# Reading a minibinder interface on FliW

FliW is a bacterial flagellar assembly factor, and our target is a version from Leptospiraceae.

Target sequence: MSVTIHTKPFGTIQVDSKQILKFPQGLLGFEEFDEYALIEESAESPFKWLQSTKESGLAFIVIQPELFMNQYKPAISDEELHDIGLTSWKDGIIFLIVTIPHDNPKGMTANLQGPIILNGKEGKGKQCISRDENHSIRKNIIESMEEMSSEKV

The starting minibinder has 85 residues: MKYVYIYVVFKFGGSGSEYERELIYAILYMLFLLDGEEKEKAKKLLKQAKEILEKLEKEETDDEDEKEFIEFAKNVISIIEEELQ

Predicted structure:
Amino acid sequence: MSVTIHTKPFGTIQVDSKQILKFPQGLLGFEEFDEYALIEESAESPFKWLQSTKESGLAFIVIQPELFMNQYKPAISDEELHDIGLTSWKDGIIFLIVTIPHDNPKGMTANLQGPIILNGKEGKGKQCISRDENHSIRKNIIESMEEMSSEKV
Amino acid sequence: MKYVYIYVVFKFGGSGSEYERELIYAILYMLFLLDGEEKEKAKKLLKQAKEILEKLEKEETDDEDEKEFIEFAKNVISIIEEELQ
Repeated sequence: MSVTIHTKPFGTIQVDSKQILKFPQGLLGFEEFDEYALIEESAESPFKWLQSTKESGLAFIVIQPELFMNQYKPAISDEELHDIGLTSWKDGIIFLIVTIPHDNPKGMTANLQGPIILNGKEGKGKQCISRDENHSIRKNIIESMEEMSSEKV
Repeated sequence: MKYVYIYVVFKFGGSGSEYERELIYAILYMLFLLDGEEKEKAKKLLKQAKEILEKLEKEETDDEDEKEFIEFAKNVISIIEEELQ
């Protein structure tokens, strides 16, 4: 079924109700906003928008880790995921928030330390904190893609 | 803190919000395509991005975040254009 949402970057649009995701604890730094629409502008692009349905001017750019790096295994406990109906992150969908530096656009990064884990079946999500010390909040996406290509020996 | 959220979270408040969104998408996708060596697709997006930037500039926003984004977009488009030469 379609749901009408009001957004500044997309205007007033209708989205499928399955695109609406509940975040019981919100996102880090934005805990008061507990509902987002996952919007895809193109099936060919790796980037998606995570648009707040409660604050029309608030949105994030997200990317799935497999689109720019070989393996991403967040160091999070299964117990953390029970409130969104998952028993393991392996059963969920992972999105990483993208940051664009002002003075170096090729320096766009993904936050490996703060993955968003989605339960696609229940339409619930949570931002977790990975305990892996190698998971940077600013993992360079372009460099990671180059590393992935060079590993094709 | 606010600077981190400008580049991590997009706060759309100005009259050019739809153009700003389209331009952000085009820029990110072009950078992704350039690394994947899909240059012809990136050239098509570059043309579209330049048209969107012109429209956004005509909005003459007084939103400081939009002004900062316009300067960022000009810089990125110039870099991408040089790499596609």

The site combines hydrophobic side chains, including the target's F47, W49, I61 and I100, with loops bearing charged residues such as E41, E44 and K106. The binder meets it mainly through helix 2 and the preceding loop, with helix 4 alongside.

All structures and outcomes here come from a model's calculations, not from experiments. Each candidate mutates the binder and is compared with the working design, the best so far.

## 1. V9Y and R21K

Problem: What happens with V9Y in the loop and R21K in helix 2?

Solution: Computed binding falls sharply, and the model cannot place the candidate reliably. In the working design, V9 rests against the target's F30, L58 and F60, where tyrosine may be too bulky. R21 forms a salt bridge with target E41 and hydrogen-bonds to the target's P9 backbone. Lysine keeps the charge but may not reach both.

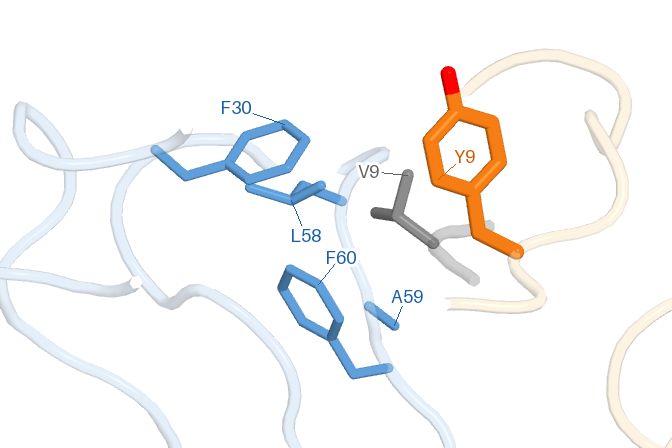
V9Y overlaid on the earlier pose near target F30, L58 and F60, with the old side chain gray, the new one orange and target residues blue. Dashes in these pictures mark polar contacts in a single prediction; some don't hold up in repeat predictions, and the text doesn't count them.

## 2. F10L and E18Y

Problem: How does the binder respond to F10L in the loop and E18Y in helix 2?

Solution: It ranks lower, with an uncertain pose. Binder F10 lies against the target's W49 and I61, and its backbone pairs with target A59. Leucine could keep that backbone bond but offers less surface. E18 only grazes the target, though its mutation may also contribute.

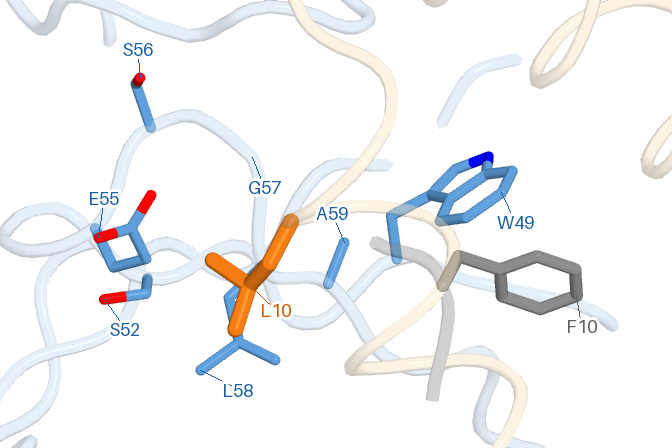
F10L overlaid on the earlier pose near target W49, L58 and A59.

## 3. L28M and F32E

Problem: What do L28M and F32E do to helix 2?

Solution: The calculation strongly disfavors them and finds no dependable pose. L28 normally nestles against the target's F47, I61 and I100, while F32 covers target P46, F47 and M145. Methionine remains hydrophobic, but glutamate brings a charge to an oily patch, a plausible source of trouble.

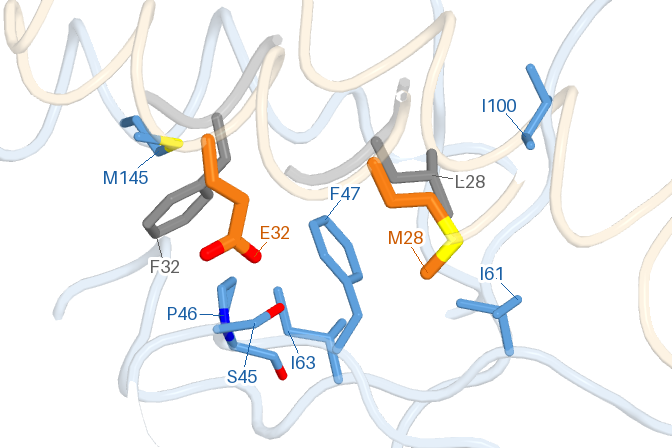
F32E and L28M overlaid on the earlier pose near target P46, F47, I61 and M145.

## 4. Y29K and E68Y

Problem: How do Y29K in helix 2 and E68Y in helix 4 fare?

Solution: The candidate is predicted to bind more weakly, and its placement is unclear. Y29 lies along the target's E44, S45 and P46 and hydrogen-bonds to the E44 backbone. Lysine might seem a natural partner for that glutamate, but no benefit shows in this pairing. Binder E68 only brushes target H102.

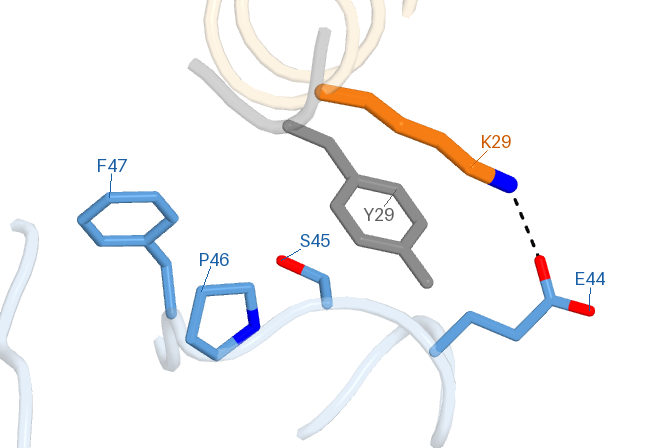
Y29K beside target E44, S45 and P46.

## 5. F10L and L28M

Problem: What if the loop's F10L is combined with L28M in helix 2?

Solution: Computed binding goes down, without a trustworthy pose. Both original residues touch target I61. Their replacements stay hydrophobic, so shape may matter here: one loses a flat ring, and the other trades a branched side chain for a more flexible one.

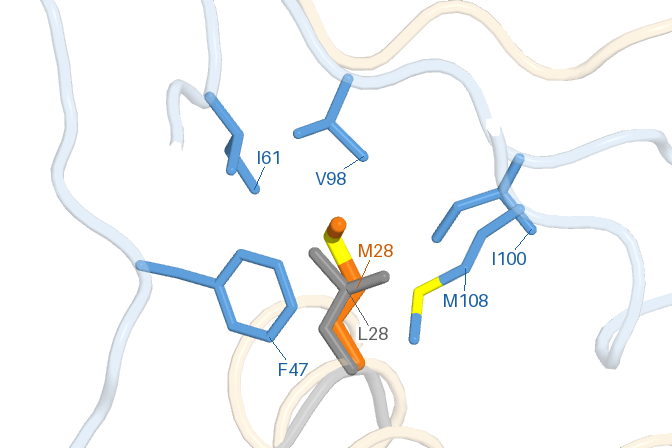
L28M beside target F47, I61 and I100.

## 6. Y29K and D35E

Problem: What comes of Y29K and D35E, both in helix 2?

Solution: This pair ranks lower, and the pose is unresolved. D35 touches the target's I142 and M145, near the like-charged E146; glutamate lengthens it without changing the charge. Y29K has now lost with different partners, which suggests, without proving, that lysine fits poorly here.

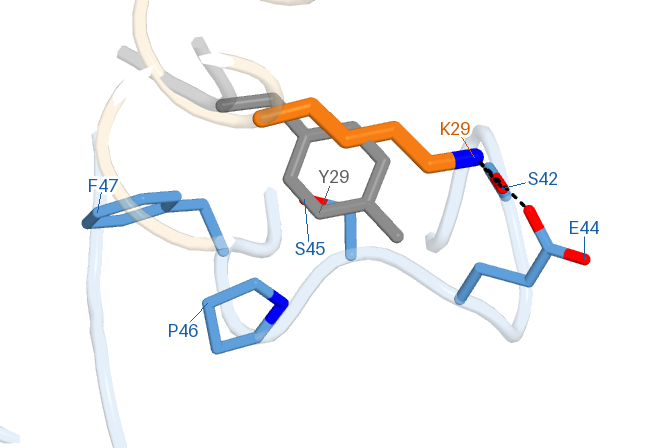
Y29K near target S42, E44, S45 and P46.

## 7. Y7F and L28K

Problem: How does the binder handle Y7F in helix 1 and L28K in helix 2?

Solution: Predicted binding drops steeply, and no reliable pose emerges. Y7 leans on target I100 and shares a backbone hydrogen bond with it, both of which phenylalanine could preserve. L28K is the likelier culprit, since it would put a charge among the target's F47, I61 and I100.

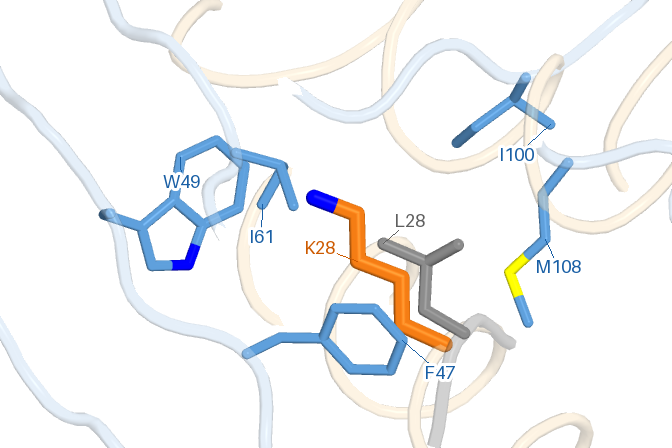
L28K overlaid on the earlier pose near target F47, I61 and I100.

## 8. M1S and F32W

Problem: What follows from M1S at the binder's N-terminus and F32W in helix 2?

Solution: Computed binding goes up, and this becomes the working design. W32 keeps phenylalanine's contacts with the target's P46, F47 and M145 and extends to I63, L67 and F68. The larger ring probably fills this hydrophobic patch better. Position 1 makes no consistent contact either way, although M1S was not tested separately.

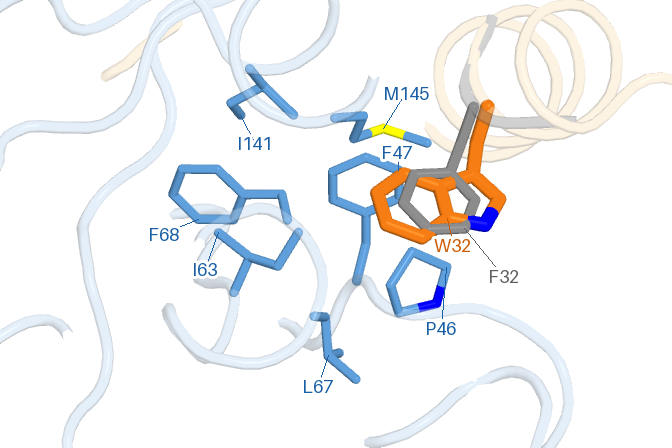
F32W among target P46, F47, I63, L67, F68 and M145.

## 9. V8G and Y29T

Problem: What is the effect of V8G in the loop and Y29T in helix 2?

Solution: The candidate ranks far higher, and both mutations carry forward. V8 rested on target T99, whereas G8 hydrogen-bonds to it through the backbone. T29 gives up tyrosine's contact with target P46 but hydrogen-bonds to S45.

Meanwhile, binder Y25 gains packing against the target's F47 and W49 and a hydrogen bond to the F47 backbone. The smaller residues may let the binder settle closer, but the credit cannot be divided.

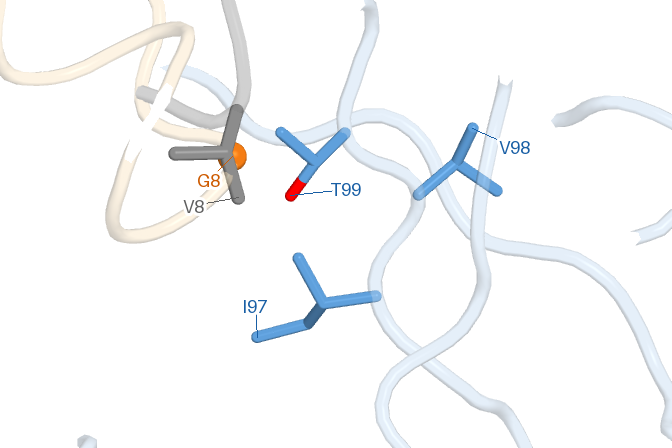
V8G beside target I97, V98 and T99.

## 10. V4D and D35E

Problem: How do V4D in helix 1 and D35E in helix 2 perform?

Solution: The calculation favors them, making this the new working design. Position 4 has no consistent target contact before or after. E35 retains the target's I142 and M145 and now also touches E146, despite their like charges. Binder W32 loses target F47 and F68, and binder L31 loses target P105, so the contacts do not clearly explain the gain.

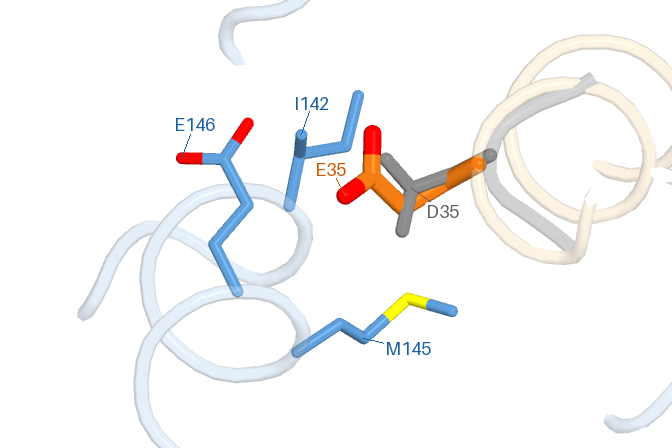
D35E beside target I142, M145 and E146.

## 11. Y3H and Y7H

Problem: What do Y3H and Y7H change in helix 1?

Solution: Computed binding stays about level, so the working design stands. Position 3 makes no lasting contact. Y7 by now only skims the target's F60 and I97, and H7 similarly skims I97 and T99. Such marginal contacts probably explain the tolerance.

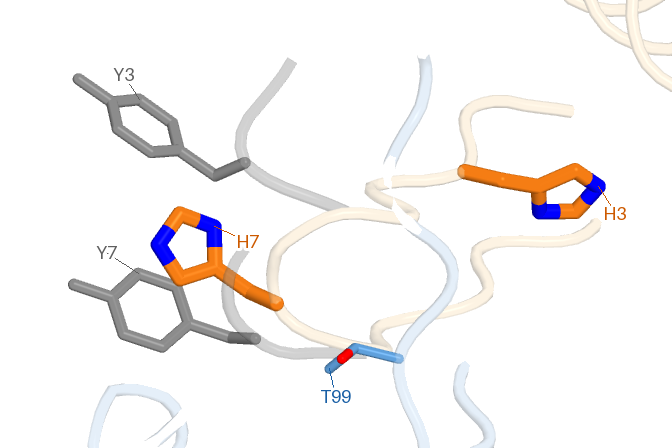
Y7H and Y3H, shown with target T99.

## 12. S17P and T29Y

Problem: Where do S17P and T29Y, both in helix 2, leave the binder?

Solution: It is predicted to bind more weakly. Restoring tyrosine recovers contact with target P46 but sacrifices the hydrogen bond to S45, consistent with threonine suiting this spot. P17 touches target K8 as serine did, but proline could alter the helix. Binder E18 and R21 also lose packing against target P9 and E41, respectively.

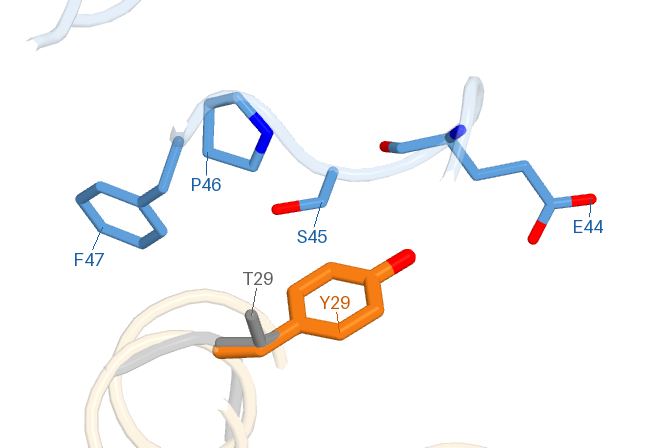
T29Y beside target E44, S45 and P46.

## 13. R21L and L28M

Problem: What happens when helix 2 takes R21L and L28M?

Solution: The candidate ranks much lower. L21 touches the target's K8 and P9 but loses arginine's salt bridge to E41, hydrogen bond to the P9 backbone, and packing against target F10 and W49. M28 keeps leucine's contacts with the target's F47, I61 and M108 and adds I100. That points toward losing arginine as the larger cost, although every candidate containing L28M has ranked lower.

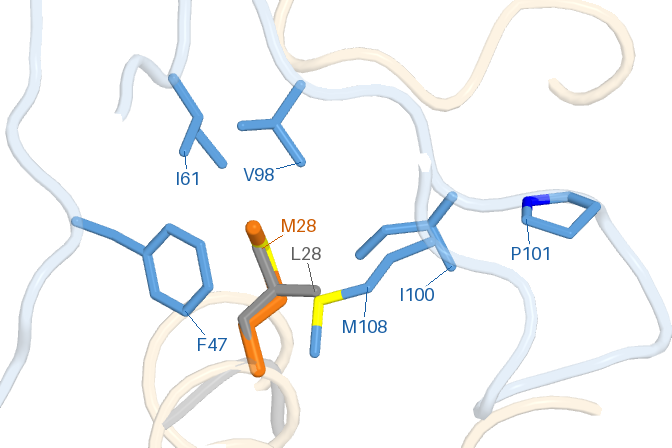
L28M among target F47, I61, I100 and M108.

## 14. Y25M and L28W

Problem: How does helix 2 respond to Y25M and L28W?

Solution: Computed binding declines. M25 still touches the target's E41, F47 and W49, but tyrosine's hydrogen bonds to S45 and to the S42 and F47 backbones are gone. W28 keeps target F47 and I61 while trading M108 for I100. Binder Y5 and F10 both lose target I100, perhaps displaced by the larger ring.

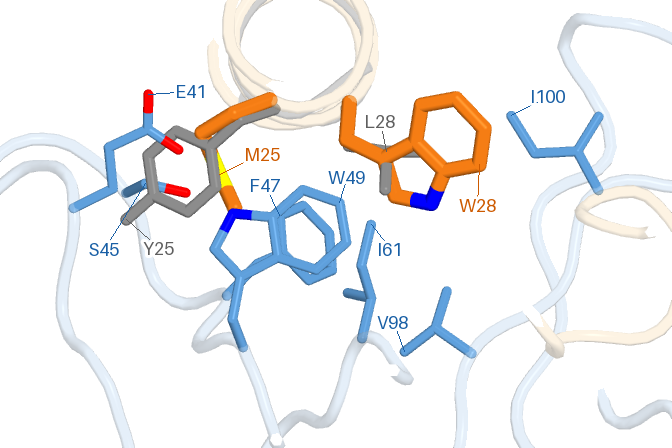
Y25M and L28W near target E41, S45, F47, W49 and I61.

## 15. K41L and F72Y

Problem: What results from K41L in helix 3 and F72Y in helix 4?

Solution: The pair is heavily disfavored by the calculation, and the pose becomes uncertain. Leucine cannot reproduce K41's salt bridge with target E44. F72 sits against the target's I100, P101 and H102, where an added hydroxyl may lack room or a partner. Either change could be responsible.

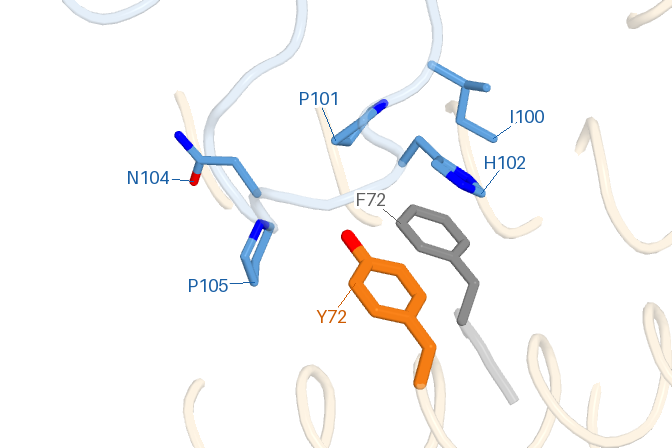
F72Y overlaid on the earlier pose near target I100, P101 and H102.

## 16. F12T and E83L

Problem: How do F12T in the loop and E83L in helix 4 fare?

Solution: Computed binding goes down sharply. F12 lay against the target's P9, W49 and G57 and paired with the G57 backbone, whereas T12 only grazes target K8. The loop appears to slip: binder G8 now pairs with target A59, and binder F10 with target G57. L83 also forfeits the salt bridge to target K106.

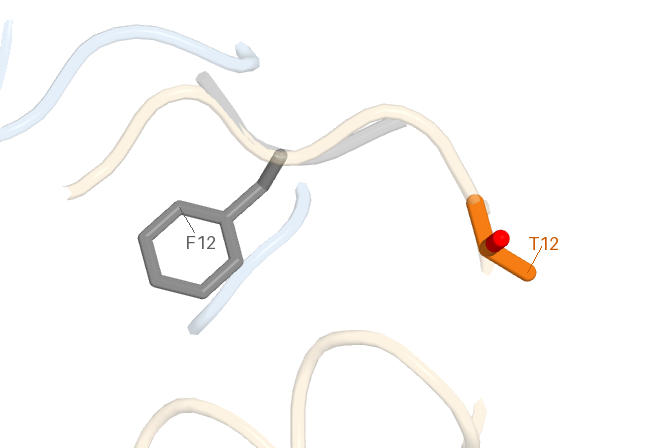
F12T, with the earlier binder overlaid on the new pose and no target residue near enough to draw.

## What FliW wants from a binder

The best design overall is candidate 10, carrying M1S, V4D, V8G, Y29T, F32W and D35E. It ranks far above the start, with a confidently predicted interface.

Final sequence: SKYDYIYGVFKFGGSGSEYERELIYAILTMLWLLEGEEKEKAKKLLKQAKEILEKLEKEETDDEDEKEFIEFAKNVISIIEEELQ

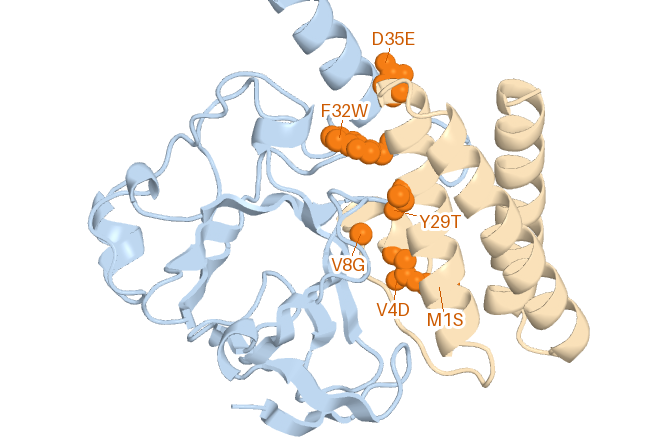
The final complex, with the target pale blue, the binder pale orange and mutated side chains as orange spheres.

Because mutations came in pairs, single-position preferences are inferences. The predictions favor a well-fitted hydrophobic center: binder F10 and F12 against target W49, leucine at 28 against target F47 and I61, and tryptophan at 32 reaching target I63, L67 and M145. Binder V9 and F72 supply flanking hydrophobic contacts.

Around that center, they favor precise polar partners: binder R21 for target E41 and the P9 backbone, and Y25 and T29 for the target loop around S45. Glycine at 8 accompanies the largest predicted gain. The salt bridges from binder K41 to target E44 and binder E83 to target K106 appear worth keeping.

The calculations argue against charges at binder positions 28 and 32, lysine at 29, smaller replacements for the loop's phenylalanines, and hydrophobic swaps that erase salt bridges or hydrogen bonds.